# Interface edits in a nanobody against a NifU C-terminal domain protein

The target was the NIF system FeS cluster assembly NifU C-terminal domain-containing protein from Streptomycetaceae.

Target sequence: MTNKDISDEAVSQALAPLAQTLAADDYQLNCARSAPHHVLVTVTAGPAACADCLVPKELIERMALQRLRALGPSAPWAVEVRYPTDPAETITR

Starting nanobody, numbered sequentially rather than by an antibody scheme: QVQLVESGGGLVQPGGSLRLSCAASGFTFSKKNMYWVRQPPGKGLEWVSGILRVDNTTIYADSVEGRFTIIRDNDKKMVYLQMTSLKTEDTAVYYCAKGSKDRDPERFKYEGQGTQVTVSS

A model of the two together, with the target as the first chain:
């Protein structure tokens, strides 16, 4: 039941407190499902974002995973986080 | 210049408690995420706990969650780590660190000498 019925909206709601925390420092969090229990979390910087204020990537991964485990404790959740400073993004600017 | 001075470490038996303190100066303390990291004997640094500037959200490594509490006092420019139910695996030098840029190799930047915690029978 839990694995089949976990909606994209439930995932977004579970991560909303993390998104609110980042938004206070002018970072936006977007999430998308790349597989039933694999969530891609993308963080982008707003124009007033403070680079020194950004939570290190590995901690965002931990926080997101903790929230997803609350939705489906027995589900094999995995989280991938992309940050605005990731090396794969340097080609765009 | 940035200074972080850790204190409160010591020798304690398993199951015991300690409270670590970190006195900060040389930066706008209330505007920085603050962290505790530790270095076990013969191993690299590992992250322990963090407290975010914006809403004081606390974050813990799985190995310490439920046993450690990070506390921030912006007026006194202090960070504390209340440790309970200590285990021999918690033996390490503990450092506090302020947040830095995400891709900085020293992104949990610590400046102090640290404080030794030894949990031993």
């Amino acid at each position: 039941m839990t694995n089949k019925d976990i909606s994209d909206e439930a995932v977004s709601q579970a991560l909303a407190p993390l998104a609110q925390t980042l938004a206070a420092d002018d970072y936006q969090l977007n999430c998308a499902r790349s597989a039933p229990h694999h969530v891609l979390v993308t963080v982008t910087a707003g124009p007033a974002a403070c680079a020194d204020c950004l939570v290190p990537k590995e901690l965002i991964e931990r926080m997101a995973l903790q929230r997803l485990r609350a939705l489906g404790p027995s589900a094999p959740w995995a989280v991938e986080v992309r940050y605005p400073t990731d090396p794969a993004e340097t080609i765009t600017r | 210049q940035v200074q972080l001075v850790e204190s409160g470490g010591g020798l304690v038996q398993p199951g015991g408690s300690l409270r670590l303190s970190c006195a900060a100066s040389g930066f706008t303390f209330s505007k920085k995420n603050m962290y505790w990291v530790r270095q076990p004997p013969g191993k690299g640094l590992e992250w322990v706990s963090g407290i975010l500037r914006v809403d004081n959200t606390t974050i813990y490594a799985d190995s310490v969650e439920g046993r450690f509490t990070i506390i921030r006092d912006n007026d006194k420019k202090m960070v504390y780590l209340q440790m309970t139910s200590l285990k021999t695996e918690d033996t390490a030098v503990y450092y506090c660190a302020k947040g830095s840029k995400d891709r900085d190799p020293e992104r949990f930047k610590y400046e102090g000498q640290g404080t030794q915690v030894t949990v031993s029978s």

All structures and binding effects described here were computed, and none was measured experimentally.

## 1. Asn33Val and Asp102Tyr

Asn33Val with Asp102Tyr was predicted to impair binding relative to the starting design, which remained the template (the best design so far). Binder Asn33 had hydrogen-bonded to the backbone of target Cys53, while Asp102 met target Tyr83 and hydrogen-bonded to Thr85. The candidate could not be placed reliably, but valine's side chain cannot supply the first of these bonds.

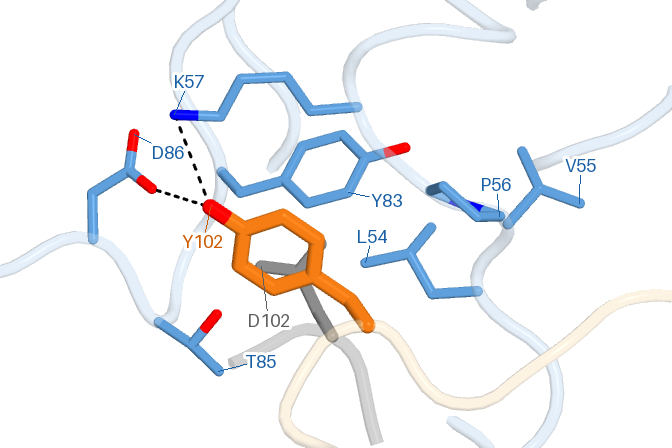
Asp102Tyr near target Tyr83 and Thr85, with the old side chain gray, the new one orange and target residues blue. Only one of the repeated predictions is pictured each time, with dashes for its possible hydrogen bonds; the discussion ignores those that don't recur across predictions.

## 2. Arg53Lys and Ser100Thr

With Arg53Lys and Ser100Thr, the modelled interaction got weaker, and the template stood. Binder Arg53 had formed a salt bridge with target Asp25 and rested against Cys53, whereas Ser100 only grazed the target. Keeping the positive charge did not rescue this pair, although an uncertain pose left the cause open.

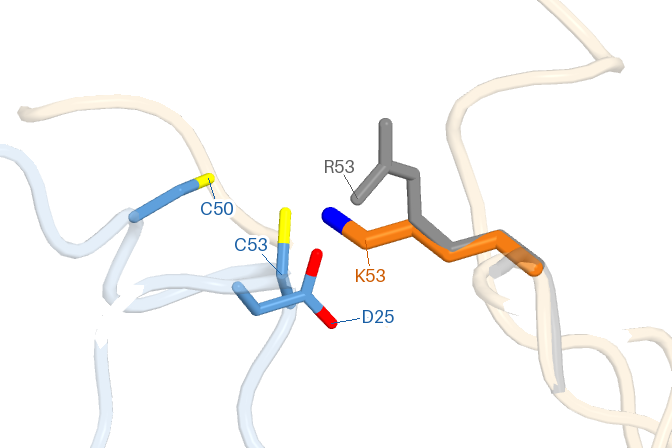
Arg53Lys overlaid on the template's pose, beside target Asp25 and Cys53.

## 3. Tyr35Leu and Asp102Tyr

The candidate carrying Tyr35Leu and Asp102Tyr underperformed in silico and was dropped. Its contacts were unresolved. Leucine may have lacked the reach of binder Tyr35 across target Pro56 and Leu59, and replacing Asp102 again put the bond to target Thr85 at risk.

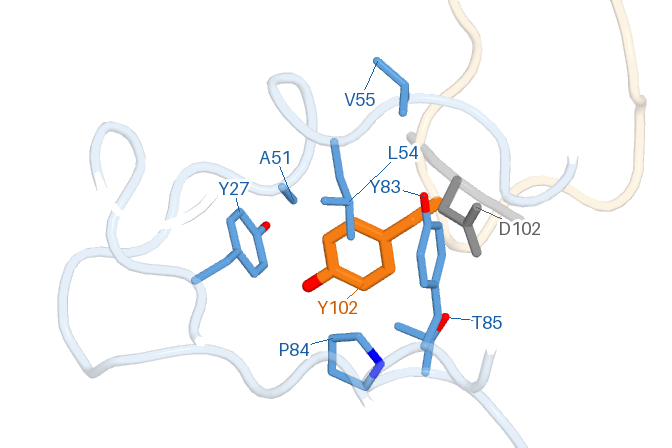
Asp102Tyr with target Tyr83, Pro84 and Thr85.

## 4. Arg53His and Phe108Ile

Arg53His with Phe108Ile was predicted to improve binding, and this candidate became the template. Binder His53 hydrogen-bonded to target Asp25 in place of the salt bridge, suggesting that a compact polar partner could satisfy this carboxylate. Ile108 lost the phenylalanine's packing against target Pro56 and Leu59. Meanwhile, binder Trp47 exchanged its contact with target Arg62 for one with Pro56, and binder Lys101 reached target Ala51. Neither edit could be credited alone.

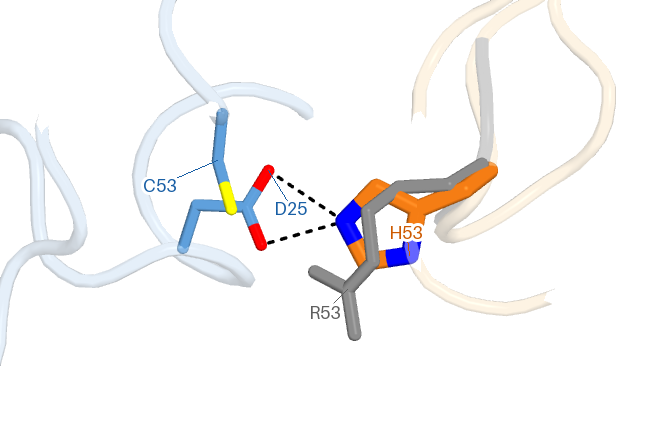
Arg53His beside target Asp25 and Cys53.

## 5. Asn33Ser and Gly99Leu

Asn33Ser plus Gly99Leu was expected to hurt substantially and was not kept. No dependable pose emerged. Serine may have been too short to preserve the bond to the target Cys53 backbone, while leucine added bulk where binder Gly99 had skimmed target Asp52.

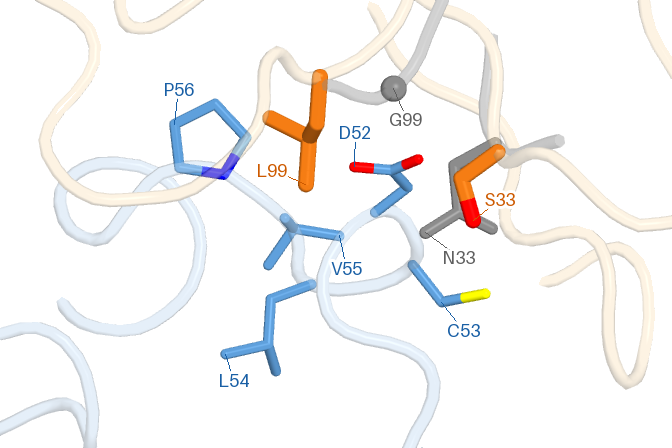
Gly99Leu and Asn33Ser along target Asp52 to Pro56.

## 6. Ile59Leu and Lys101Ser

Ile59Leu and Lys101Ser were predicted to destabilize the complex markedly, leaving the template unchanged. Binder Ile59 had packed against target Leu59 and Met63, and binder Lys101 against target Ala51. The new geometry was uncertain, but altered branching or a shorter side chain could have loosened these nonpolar contacts.

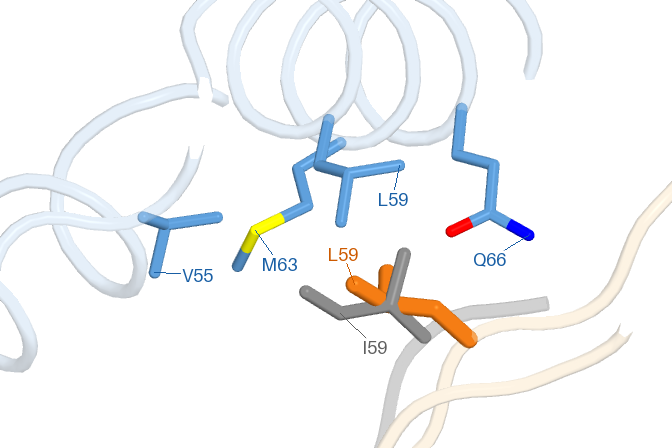
Binder Ile59Leu facing target Leu59 and Met63.

## 7. Tyr35Leu and His53Asn

The modelled interaction became much weaker with Tyr35Leu and His53Asn, and both were discarded. Neither new side chain was located with confidence. The pair plausibly disturbed both the aromatic packing over target Pro56 and Leu59 and the hydrogen bond to target Asp25.

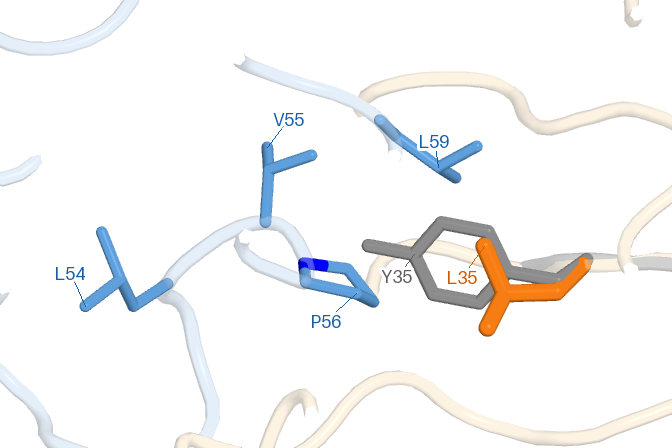
Tyr35Leu superimposed on the template's pose, near target Pro56 and Leu59.

## 8. Val54Glu and Ser100Ile

Val54Glu with Ser100Ile underperformed badly in silico and was set aside. Binder Val54 had rested on target Ala24, and Ser100 had brushed target Asp52. Although the pose was unreliable, glutamate would bring charge to a small nonpolar contact, and isoleucine might crowd the serine's site.

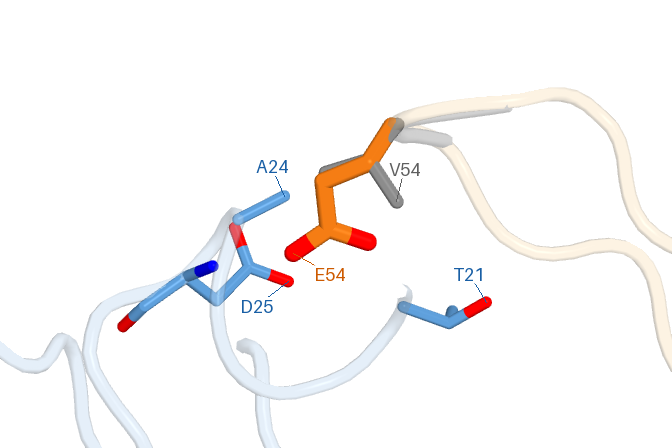
Val54Glu laid onto the template's pose, near target Thr21, Ala24 and Asp25.

## 9. Val54Trp and Ile59Val

Val54Trp and Ile59Val were predicted to impair binding severely, so the template was retained. No trustworthy contacts were obtained. Tryptophan may have been too large for the spot at target Ala24, or valine too short to span target Leu59 and Met63.

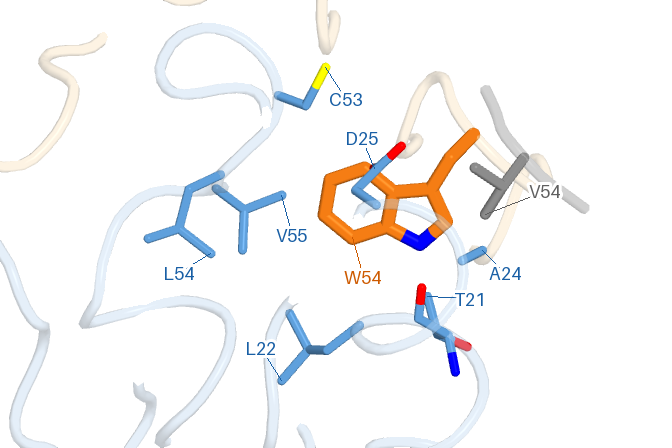
Val54Trp among target Thr21, Ala24, Asp25 and Cys53.

## 10. His53Arg and Asp55Gly

The reversion His53Arg, combined with Asp55Gly, was expected to hurt greatly and was rejected. The binding geometry was unclear. Arginine had paired with target Asp25 in the starting design, so the loss may partly reflect glycine, which removed the side chain at the binder's hydrogen-bonding contact with target Thr21.

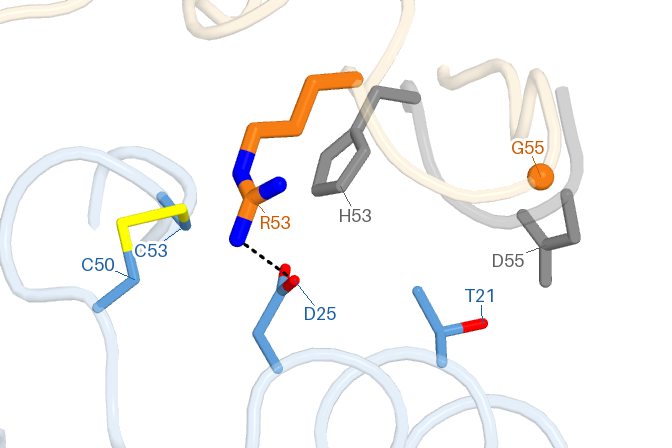
His53Arg and Asp55Gly near target Thr21, Asp25 and Cys53.

## 11. Asp102Asn and Arg103Gln

Asp102Asn with Arg103Gln was predicted to stabilize the complex, and both edits entered the template. Binder Arg103 had sat close to the similarly charged target Lys57. Neutral Gln103 instead hydrogen-bonded to the backbone of target Leu54 and lay against Pro56, while binder Ser100 gained a main-chain hydrogen bond with target Asp52. Position 102 had no persistent contact immediately before or after the edit. Relief of repulsion was a plausible, though not isolated, contribution.

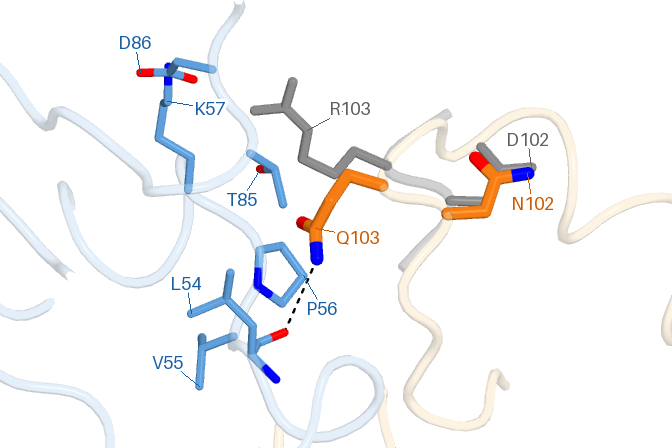
Arg103Gln and Asp102Asn with target Leu54, Pro56 and Lys57.

## 12. Pro105Met and Arg107Asp

The Pro105Met and Arg107Asp candidate outperformed the template in silico and replaced it. Binder Pro105 had made no lasting contact, whereas the longer, flexible methionine reached target Glu58 and Leu59, probably burying more surface. Neither Arg107, by this stage, nor Asp107 engaged the target steadily. Binder His53 gained packing with target Cys53, and Asn102 with target Pro56, which binder Tyr35 and Trp47 released. The salt bridge from binder Lys32 to target Asp52 became a packing contact.

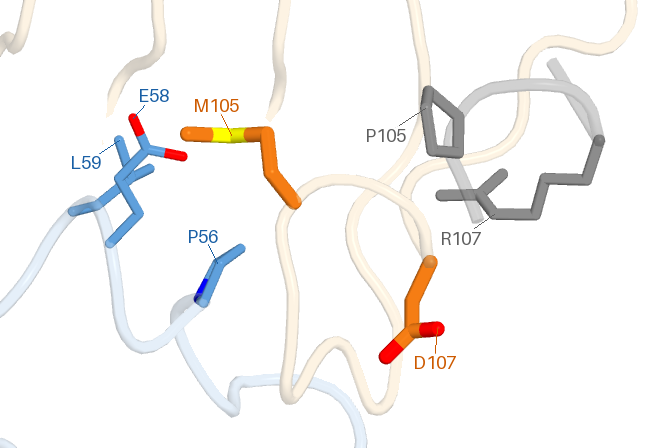
Pro105Met and Arg107Asp near target Pro56, Glu58 and Leu59, with the old binder overlaid on the new pose.

## 13. Asn33Asp and Asp104Asn

Asn33Asp and Asp104Asn made the modelled interaction far weaker and were not carried forward. Binder Asp104 had only lightly touched target Pro56 and Lys57. The candidate's placement was doubtful, but charged aspartate lacks the amide donor with which binder Asn33 probably engaged the target Cys53 backbone.

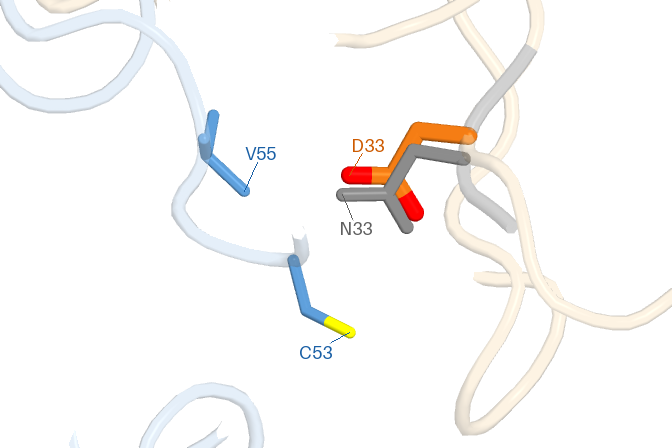
Asn33Asp beside target Cys53 and Val55.

## 14. Thr57Leu and Ile108Tyr

Thr57Leu with Ile108Tyr was predicted to destabilize the complex strongly, and the template stayed. Binder Leu57 packed against target Met63, which threonine had only grazed. Tyr108 lost the contact that Ile108 had by then formed with target Pro56, although binder Tyr35 regained that proline. Binder Asp55 lost its hydrogen bond and packing with target Thr21, and Lys32 its packing with target Asp52. These losses may have outweighed the gains.

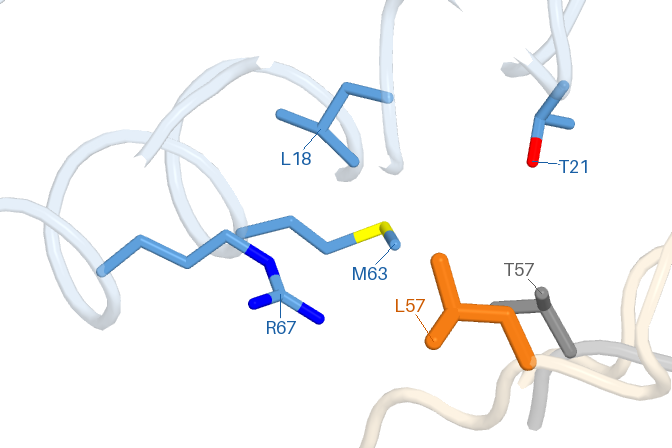
Thr57Leu near target Thr21 and Met63.

## 15. Lys101Phe and Gln103Ile

Lys101Phe plus Gln103Ile underperformed by a wide margin in silico and was abandoned. In the template, binder Lys101 was peripheral, while Gln103 now shared a main-chain hydrogen bond with target Lys57 and leaned on Tyr83. Branched isoleucine might have disfavored that loop conformation, but no reliable pose supported this.

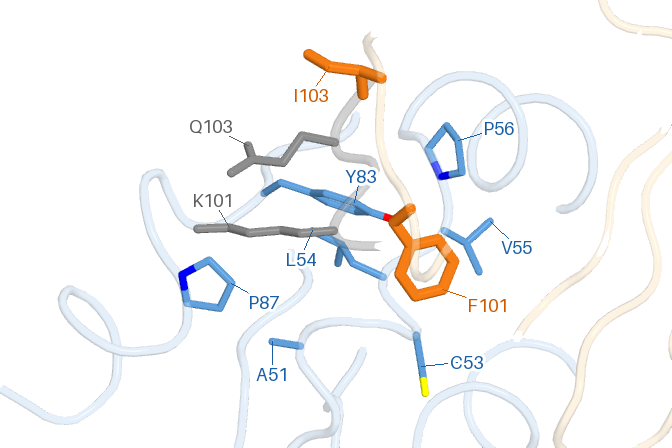
Gln103Ile and Lys101Phe mapped onto the template's pose, near target Ala51, Pro56 and Tyr83.

## 16. Thr57Ile and Asn102Ser

Thr57Ile and Asn102Ser were expected to hurt considerably, and neither was adopted. Binder Ile57 pressed against target Thr21, while Ser102 kept only a glancing contact with target Pro56. Binder His53 lost its packing with target Cys53, and Asp55 again lost its hold on target Thr21. Larger hydrophobic residues at position 57 thus appeared to unsettle Asp55.

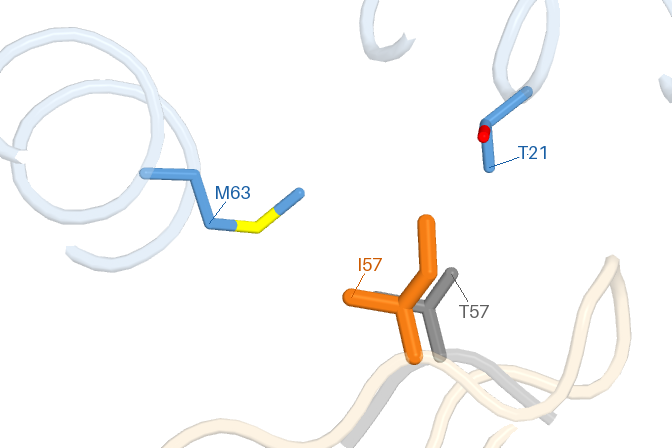
Thr57Ile with target Thr21 and Met63.

## 17. Val54Asn and Ser100Arg

Val54Asn with Ser100Arg was predicted to impair binding sharply, and the template held. Binder Asn54 kept target Ala24 and hydrogen-bonded to Asp25 but lost Thr21, while Arg100 merely brushed target Asp52. Binder Lys32 recovered its salt bridge, and Lys101 and Gln103 gained packing. However, binder Leu52 lost target Val55, Asn102 lost target Pro56, and Gln103 lost its backbone bond to target Lys57. The added contacts apparently failed to compensate.

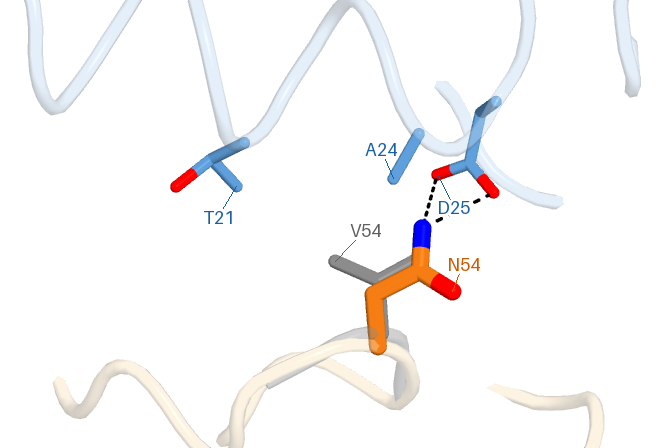
Val54Asn beside target Thr21, Ala24 and Asp25.

## Final design and target preferences

The best design came from candidate 12 and carried Arg53His, Asp102Asn, Arg103Gln, Pro105Met, Arg107Asp and Phe108Ile. It far outperformed the start in silico, with moderate confidence in its predicted interface.

Final sequence: QVQLVESGGGLVQPGGSLRLSCAASGFTFSKKNMYWVRQPPGKGLEWVSGILHVDNTTIYADSVEGRFTIIRDNDKKMVYLQMTSLKTEDTAVYYCAKGSKNQDMEDIKYEGQGTQVTVSS

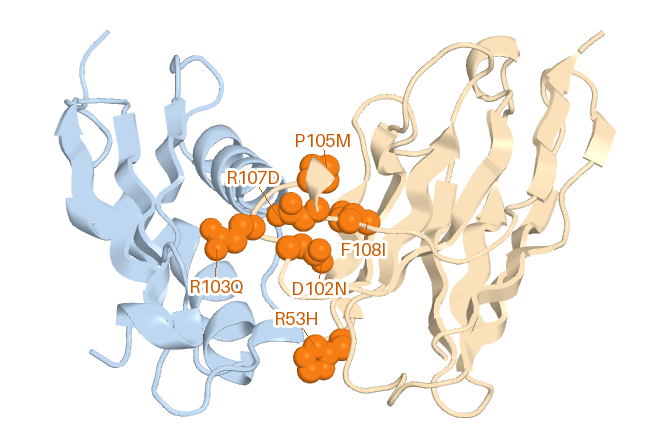
The final complex, with the target pale blue, the binder pale orange and side chains differing from the start as orange spheres.

The predictions favored hydrophobic cover of target Val55, Pro56, Leu59 and Met63, supplied by binder Tyr35, Trp47, Leu52, Ile59, Met105 and Ile108. A small nonpolar Val54 suited target Thr21 and Ala24. Polar anchors joined binder Asn33 to the target Cys53 backbone, His53 to target Asp25, Asp55 to target Thr21, and Asp62 to target Arg62. Neutral amides were favored at binder positions 102 and 103, near target Pro56 and Lys57.

The predictions argued against replacing binder Asn33, Tyr35, Val54 or Ile59, enlarging Thr57 or Ser100, or placing positive charge beside target Lys57. Because every candidate carried two edits, these single-position preferences remained inferences.